A phenylalanine, flanked by a histidine and a valine, lies at the heart of this site on a bacterial transcriptional activator domain-containing protein from Gammaproteobacteria. The surface is largely helical, with arginines and acidic residues around its nonpolar patch.

Target sequence: MAMQFLCSAHRQQLKRSKVVAENRWDEWMEAGREAFAQRDWQSALKYLGCSFELSEMLLSNEDLPSLSNIDRYMVSGHFLAECFARCHENCLQRHCLLAVHHHLLKLLRSPQGLGLSLQRNVEISLQMLARHYEAAGEEETLHACYQETTRLLKHRCH

Starting sequence of the 91-residue minibinder: MKILKFKNKKFFKKILKLIKEGNKDSEEAKEILEEFIDSGDDEELKRVMRKLNRNPSIALKFLLVYEVVDDNPDLDDDELIEKMKKVIKKF

A model of the two together, with the target as the first chain:
């Protein structure tokens, strides 16, 4: 189930200009990290959720994905996941971590991702999943994730 | 510009130095962190903060640091720094 933080009017406004959308991401991310540092989890969820959804829109609107928008997607998704963890929303935390990781794996499998050097991005998303699965005691699920990820990375190198 | 609530600007810069020293990633990440540590005025800090916000490896290290601060409300700065070193070193 996709989370929605942006209303339809906002989504349409932000689609019209990539520069406006990227600047708005910076503003929301700055506000979200400030709220996070102040332990204002409700404000942080709102800003980080908007950043995460916006970064997903930026990636969806590109014919060829850019590393800069992949980076935005990862940072906002990982901070949003941590914010959910602080609110004891473990299922939403996992959803965000998996959304980020699986998006990267999808790029690894796709022709659109062939020109991108994604190994470090994938390693970071897996480190974030590992933190979550280890805390939850889900070692078998984590092991399966490592195996799938390693297979895809190995395939791309050949 | 409002600095993150890590008690004060000096403590925040110590944290950035730890993240830089524990950084196994790119020279780009090290350069961004050095620019932040050396920045002087509010406009420059804002611009560099946007660069920090876009870097997933630095973001991971900050999440680890925020967890140490939140989980250890009674520790002083030196004790926090020592715990942060251990956590960052793992990643």
């Amino acid at each position: 189930m996709a989370m929605q933080f942006l209303c339809s009017a906002h989504r349409q406004q932000l689609k019209r200009s990539k520069v406006v959308a990227e600047n708005r991401w910076d503003e929301w991310m700055e506000a979200g990290r400030e709220a996070f540092a102040q332990r204002d989890w409700q404000s942080a969820l709102k800003y980080l959720g908007c950043s995460f959804e916006l970064s997903e829109m930026l990636l969806s609107n590109e014919d060829l994905p850019s590393l800069s928008n992949i980076d935005r997607y990862m940072v906002s998704g990982h901070f949003l996941a941590e914010c959910f963890a602080r609110c004891h929303e473990n299922c939403l935390q996992r959803h965000c971590l998996l959304a980020v990781h699986h998006h990267l794996l999808k790029l690894l499998r796709s022709p659109q991702g062939l020109g991108l050097s994604l190994q470090r991005n994938v390693e970071i998303s897996l480190q974030m999943l590992a933190r979550h699965y280890e805390a939850a005691g889900e070692e078998e699920t984590l092991h399966a994730c490592y195996q799938e990820t390693t297979r895809l990375l190995k395939h791309r190198c050949h | 510009m409002k600095i993150l609530k890590f008690k004060n600007k000096k403590f925040f810069k110590k944290i950035l130095k730890l993240i830089k020293e524990g950084n196994k990633d790119s020279e780009e990440a090290k350069e961004i962190l050095e620019e932040f540590i050396d920045s002087g005025d509010d406009e420059e800090l804002k611009r560099v903060m946007r660069k920090l916000n876009r870097n997933p490896s630095i973001a991971l290290k900050f999440l680890l640091v925020y967890e140490v601060v939140d989980d250890n409300p009674d520790l002083d700065d030196d004790e926090l720094i020592e715990k942060m070193k251990k956590v960052i070193k793992k990643f």

All structures and outcomes were computed, not measured. Initially, binder helix 4 laid P56, A59, L60, L63 and Y66 across a patch including target F36, V75, F79 and M128, while helix 3 approached target D26 and R33. Each variant was compared with the baseline, the best design up to that point.

## Variant 1: L60→M

Variant L60→M behaved, in prediction, as a severely compromised binder. On helix 4, L60 had rested against target M128. The methionine instead met target E123, L126, T149, T150 and L153 in a different binding pose. The branched leucine may have seated the helix better than a longer, more flexible chain could.

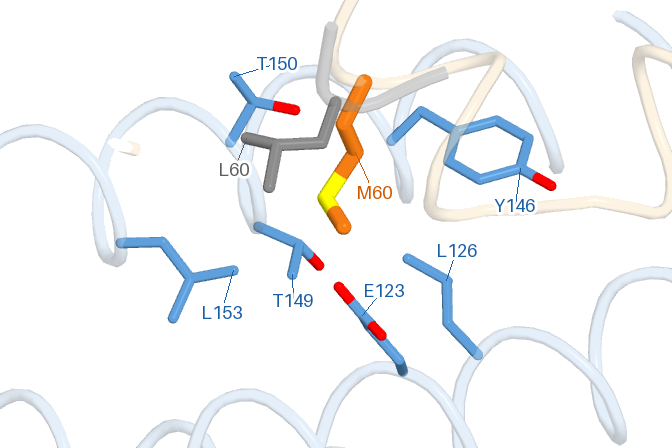
L60→M near target E123, L126, T149, T150 and L153, with the old binder laid onto the new pose; the old side chain is gray, the new one orange and the target's residues blue. Each close-up shows one of several predicted models, with close polar atoms joined by dashes; the description keeps to bonds found in a majority of the models.

## Variant 2: S57→E

With S57→E in place, the binder was predicted to outperform the baseline. This helix 4 serine had only grazed target R120 and I124. Glutamate reached far enough to form a salt bridge with R120 and lean on I124, which probably explained the gain, although binder D25 gave up its own bridge to R120. The mutation was carried forward.

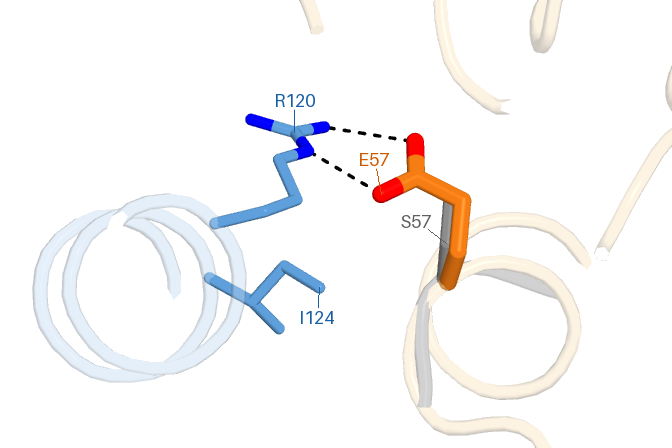
S57→E with target R120 and I124.

## Variant 3: A59→F + L64→Q

The A59→F + L64→Q variant looked like a worse binder than the baseline in the model. On helix 4, F59 added target H78 to the alanine's partners, V75 and F79, while Q64 nearly lost the leucine's contact with target R131. The pose shifted, and binder L63 left target F36 and F79. The bulky ring may have displaced the helix, but neither mutation was tested alone.

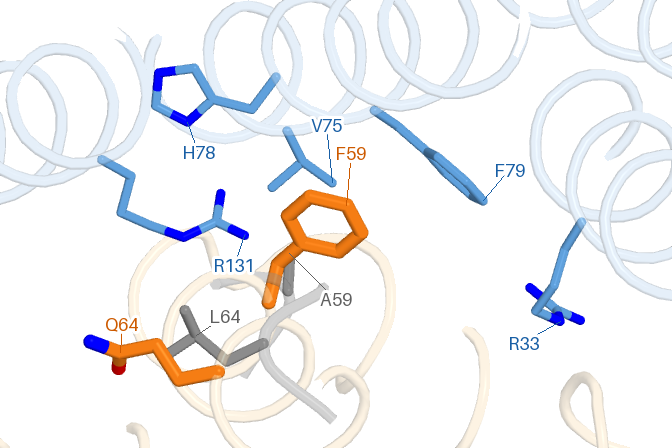
A59→F + L64→Q with target R33, V75, H78, F79 and R131.

## Variant 4: R50→E

With R50→E applied, predicted binding was essentially maintained. The helix 3 arginine had touched target D26 and formed a salt bridge with target E30. Glutamate lost that bridge and brought a like charge near D26. So little effect suggested that the bridge contributed little, and R50 was retained.

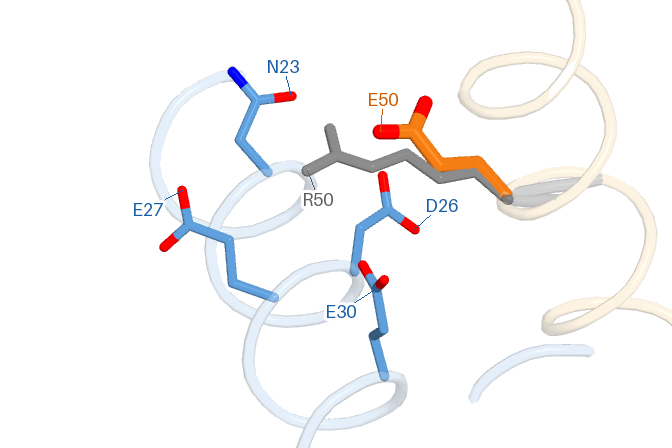
R50→E with target N23, D26, E27 and E30.

## Variant 5: L63→N + E67→P

The modelled grip of the L63→N + E67→P variant loosened. L63 had nestled among target F36, H78, F79 and E82; asparagine kept only F79 and hydrogen-bonded to target R33. P67 touched target R86 in place of the glutamate's salt bridge to R131. Either the lost nonpolar surface or a proline straining helix 4 could have been responsible.

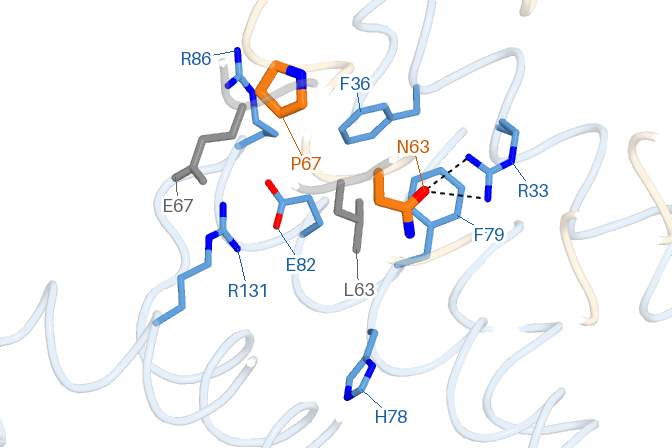
L63→N + E67→P with target R33, F36, H78, F79, E82, R86 and R131.

## Variant 6: R54→E

Variant R54→E behaved as a binder about equivalent to the baseline in the calculation. On helix 3, R54 had paired with target D26 while lying near the like charge of target R72. Glutamate paired with R72 instead and still touched target W25. With both charges on offer, one salt bridge apparently substituted for another. R54 stayed.

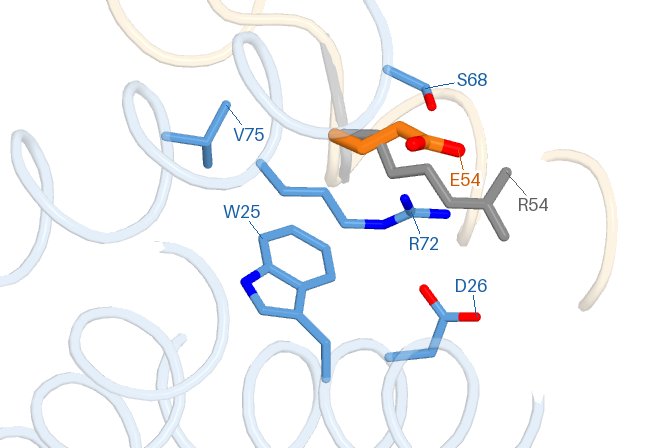
R54→E with target W25, D26, S68, R72 and V75.

## Variant 7: E67→R

With E67→R in place, the binder was computed to fall far short of the baseline. The glutamate's salt bridge to target R131 disappeared, and in a different pose the arginine met target L67, D71 and N121. A positive charge was probably unwelcome near target R86 and R131 in the original arrangement.

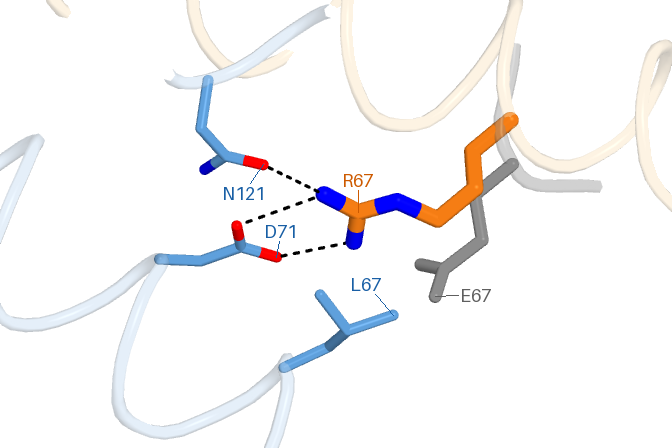
E67→R with target L67, D71 and N121, the old binder laid onto the new pose.

## Variant 8: E57→Y

The E57→Y variant looked like a weaker binder than the baseline in the prediction. Tyrosine touched target V75, H78 and I124 and hydrogen-bonded to H78 and the M74 backbone, but surrendered the salt bridge to target R120. As the comparison with serine had suggested, that charge pair seemed to be what this position offered, and broader contact did not replace it.

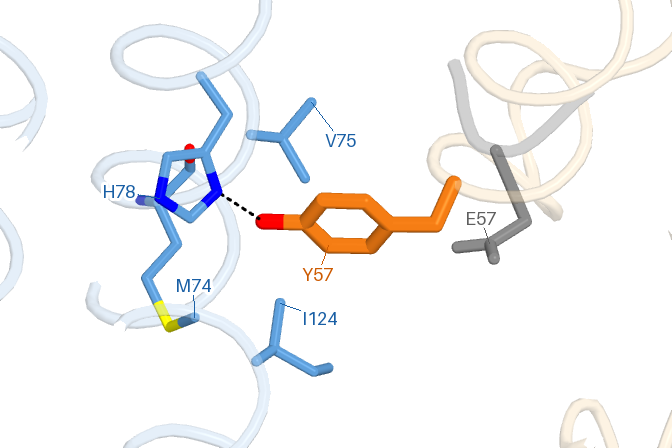
E57→Y with target M74, V75, H78 and I124, the old binder laid onto the new pose.

## Variant 9: L64→A

With L64→A applied, binding was expected to remain about the same. The leucine had lain against target R131, which alanine scarcely reached, and binder L63 picked up target M128. A large side chain thus appeared dispensable here, though the baseline kept L64.

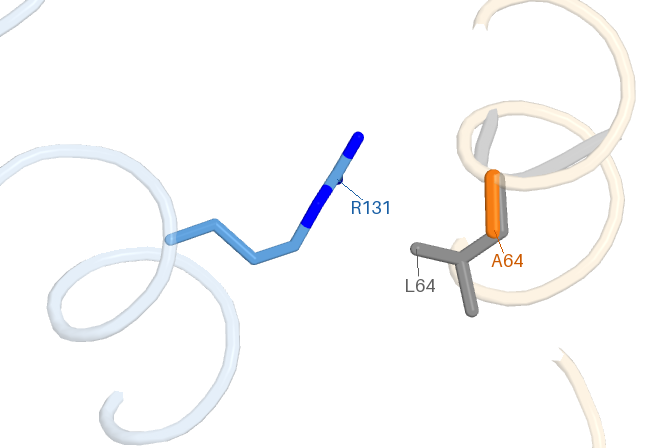
L64→A with target R131.

## Variant 10: L63→M

The predicted grip of the L63→M variant neither tightened nor loosened appreciably. Methionine preserved the leucine's contacts with target H78, F79 and E82 and exchanged F36 for M128. This patch seemed to accept either nonpolar side chain, a tolerance not seen at binder position 60. L63 remained.

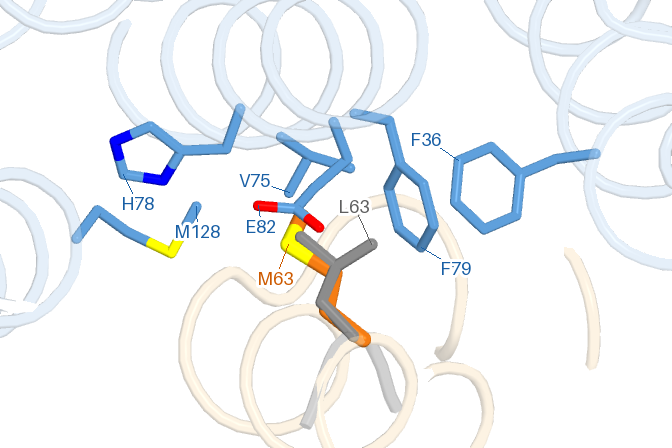
L63→M with target F36, V75, H78, F79, E82 and M128.

## Variant 11: K2→E

Variant K2→E behaved in the model much like the baseline. In the binder's N-terminal loop, lysine had only brushed target E34, whereas glutamate formed a salt bridge with target R33. A peripheral, presumably solvent-exposed pair may barely repay the cost of shedding water. The mutation was not kept.

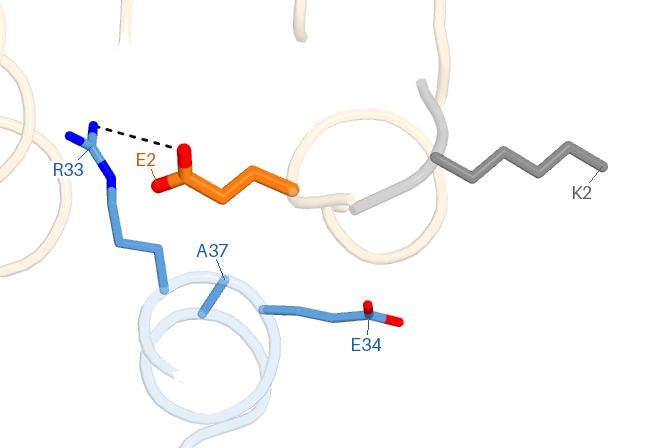
K2→E with target R33, E34 and A37, the old binder laid onto the new pose.

## Variant 12: E67→V

With E67→V in place, the binder surpassed the baseline in the prediction. Valine gave up the salt bridge to target R131 and settled against target E82, while binder L60 moved from target M128 to H78. The glutamate had been close to E82 in the starting design, so a compact, uncharged residue may have suited these mixed charges better than either glutamate or arginine. V67 joined the baseline.

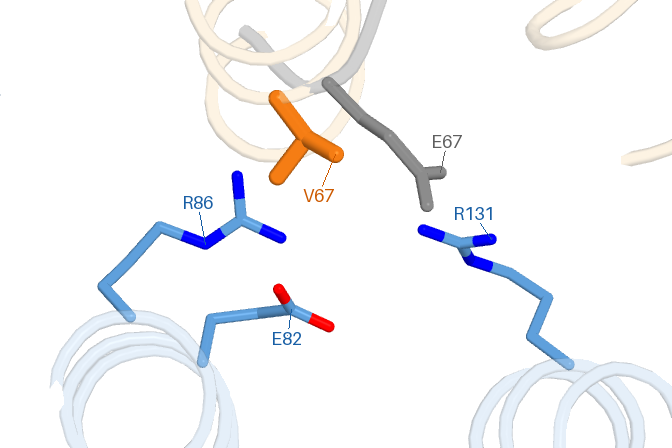
E67→V with target E82, R86 and R131.

## Variant 13: V48→A + Y66→W

The V48→A + Y66→W variant looked like a better binder than the baseline when modelled. Position 48, on helix 3, had no persistent target contact with either residue. On helix 4, Y66 had touched target F36 and A37; the larger tryptophan ring kept F36 and reached target W41 and R86. That made W66 the likelier contributor, although its effect was not isolated. Both mutations were carried forward.

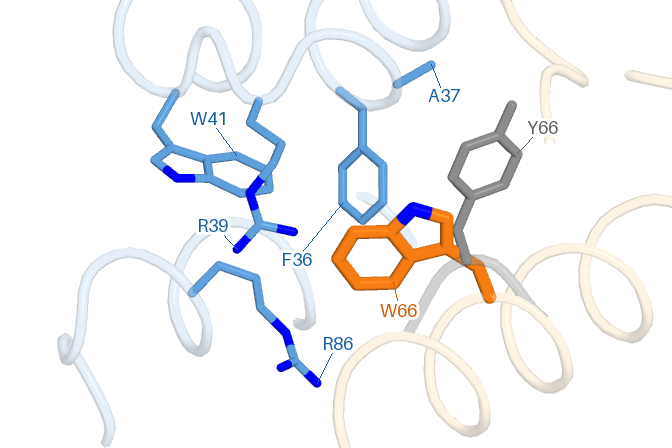
Y66→W with target F36, A37, R39, W41 and R86.

## Variant 14: D70→S

With D70→S applied, predicted binding was sharply reduced. This helix 4 aspartate had formed salt bridges with target R39 and R86, which a neutral serine could not reproduce. The variant could not be placed reliably on the target, suggesting that the carboxylate anchored this end of the helix.

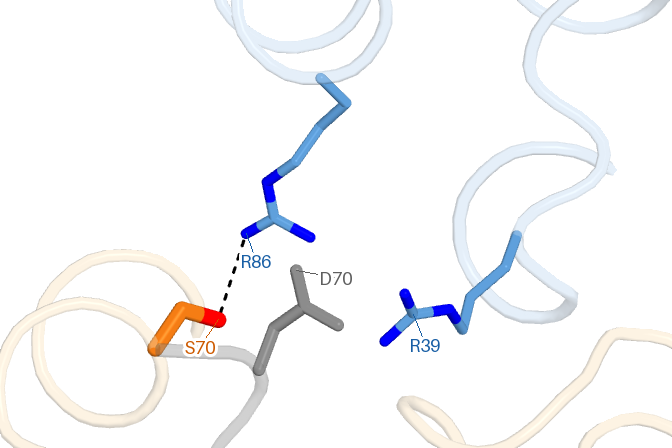
D70→S with target R39 and R86.

## Variant 15: P56→A + V67→I

The computed grip of the P56→A + V67→I variant slackened. Early in helix 4, proline had touched target D71 and V75; alanine traded V75 for M74 and made a backbone hydrogen bond to D71. I67 met target E82, as valine had. Binder L60 slid from target H78 and F79 to I124 and M128. That rearrangement may have been costly, but could not be assigned to either mutation.

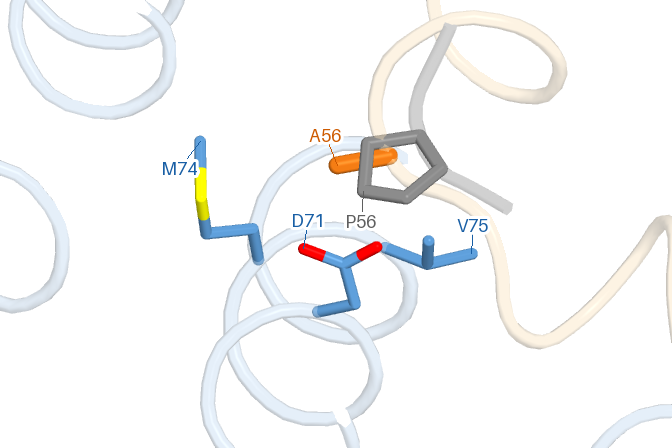
P56→A with target D71, M74 and V75.

## Variant 16: N53→Y + F62→W

Variant N53→Y + F62→W was predicted to behave as a badly compromised binder. On helix 3, N53 had touched target M29 and hydrogen-bonded to R33, which F62 on helix 4 had skimmed. In the shifted pose, Y53 and W62 made only glancing contact with target C50 and F84, respectively. Added bulk near R33 was a plausible cause, though the mutations were not separated.

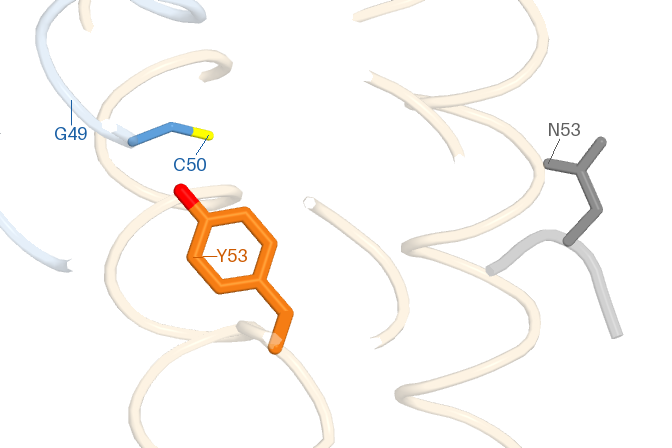
N53→Y with target G49 and C50, the old binder laid onto the new pose.

## Variant 17: F62→Y + D70→E

With F62→Y + D70→E in place, the binder greatly underperformed the baseline in the calculation. No dependable pose emerged, so new contacts could not explain the result. Glutamate kept the charge with which D70 had engaged target R39 and R86, but its extra length may have spoiled the geometry. The hydroxyl added at position 62, previously near target R33, might equally have interfered.

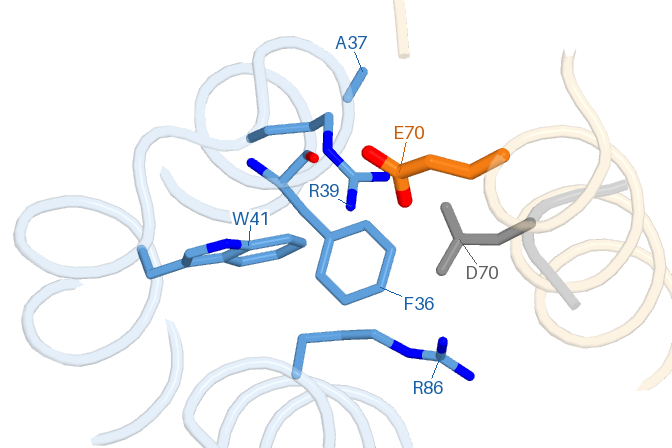
D70→E with target F36, A37, R39, W41 and R86, the variant laid onto the earlier design's pose.

## The resulting design

The best design was variant 13, combining V48→A + S57→E + Y66→W + E67→V. It was predicted to bind far better than the starting design, with a confidently modelled interface.

Final sequence: MKILKFKNKKFFKKILKLIKEGNKDSEEAKEILEEFIDSGDDEELKRAMRKLNRNPEIALKFLLVWVVVDDNPDLDDDELIEKMKKVIKKF

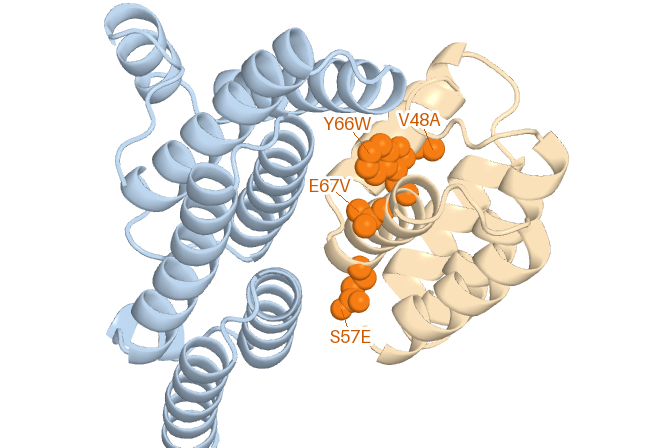
The whole final complex, with the target pale blue, the binder pale orange and the side chains that differ from the start as orange spheres.

The predictions favored a binder whose helix 4 carried a nonpolar core between acidic anchors: E57 for target R120, and D70 for target R39 and R86. Between them, leucine suited position 60, against target H78 and F79; leucine or methionine suited 63; and valine suited 67, beside target E82. Tryptophan at 66, against target F36 and W41, was favored together with A48. Binder positions 2, 50 and 54 tolerated charge reversal, and 64 tolerated alanine.

The substitutions to avoid, according to the models, were methionine at 60, arginine at 67 and uncharged residues at either anchor. Evidence from paired mutations was less certain, but it argued for keeping N53, P56, A59 and F62, for aspartate over glutamate at 70, and against asparagine at 63 combined with proline at 67.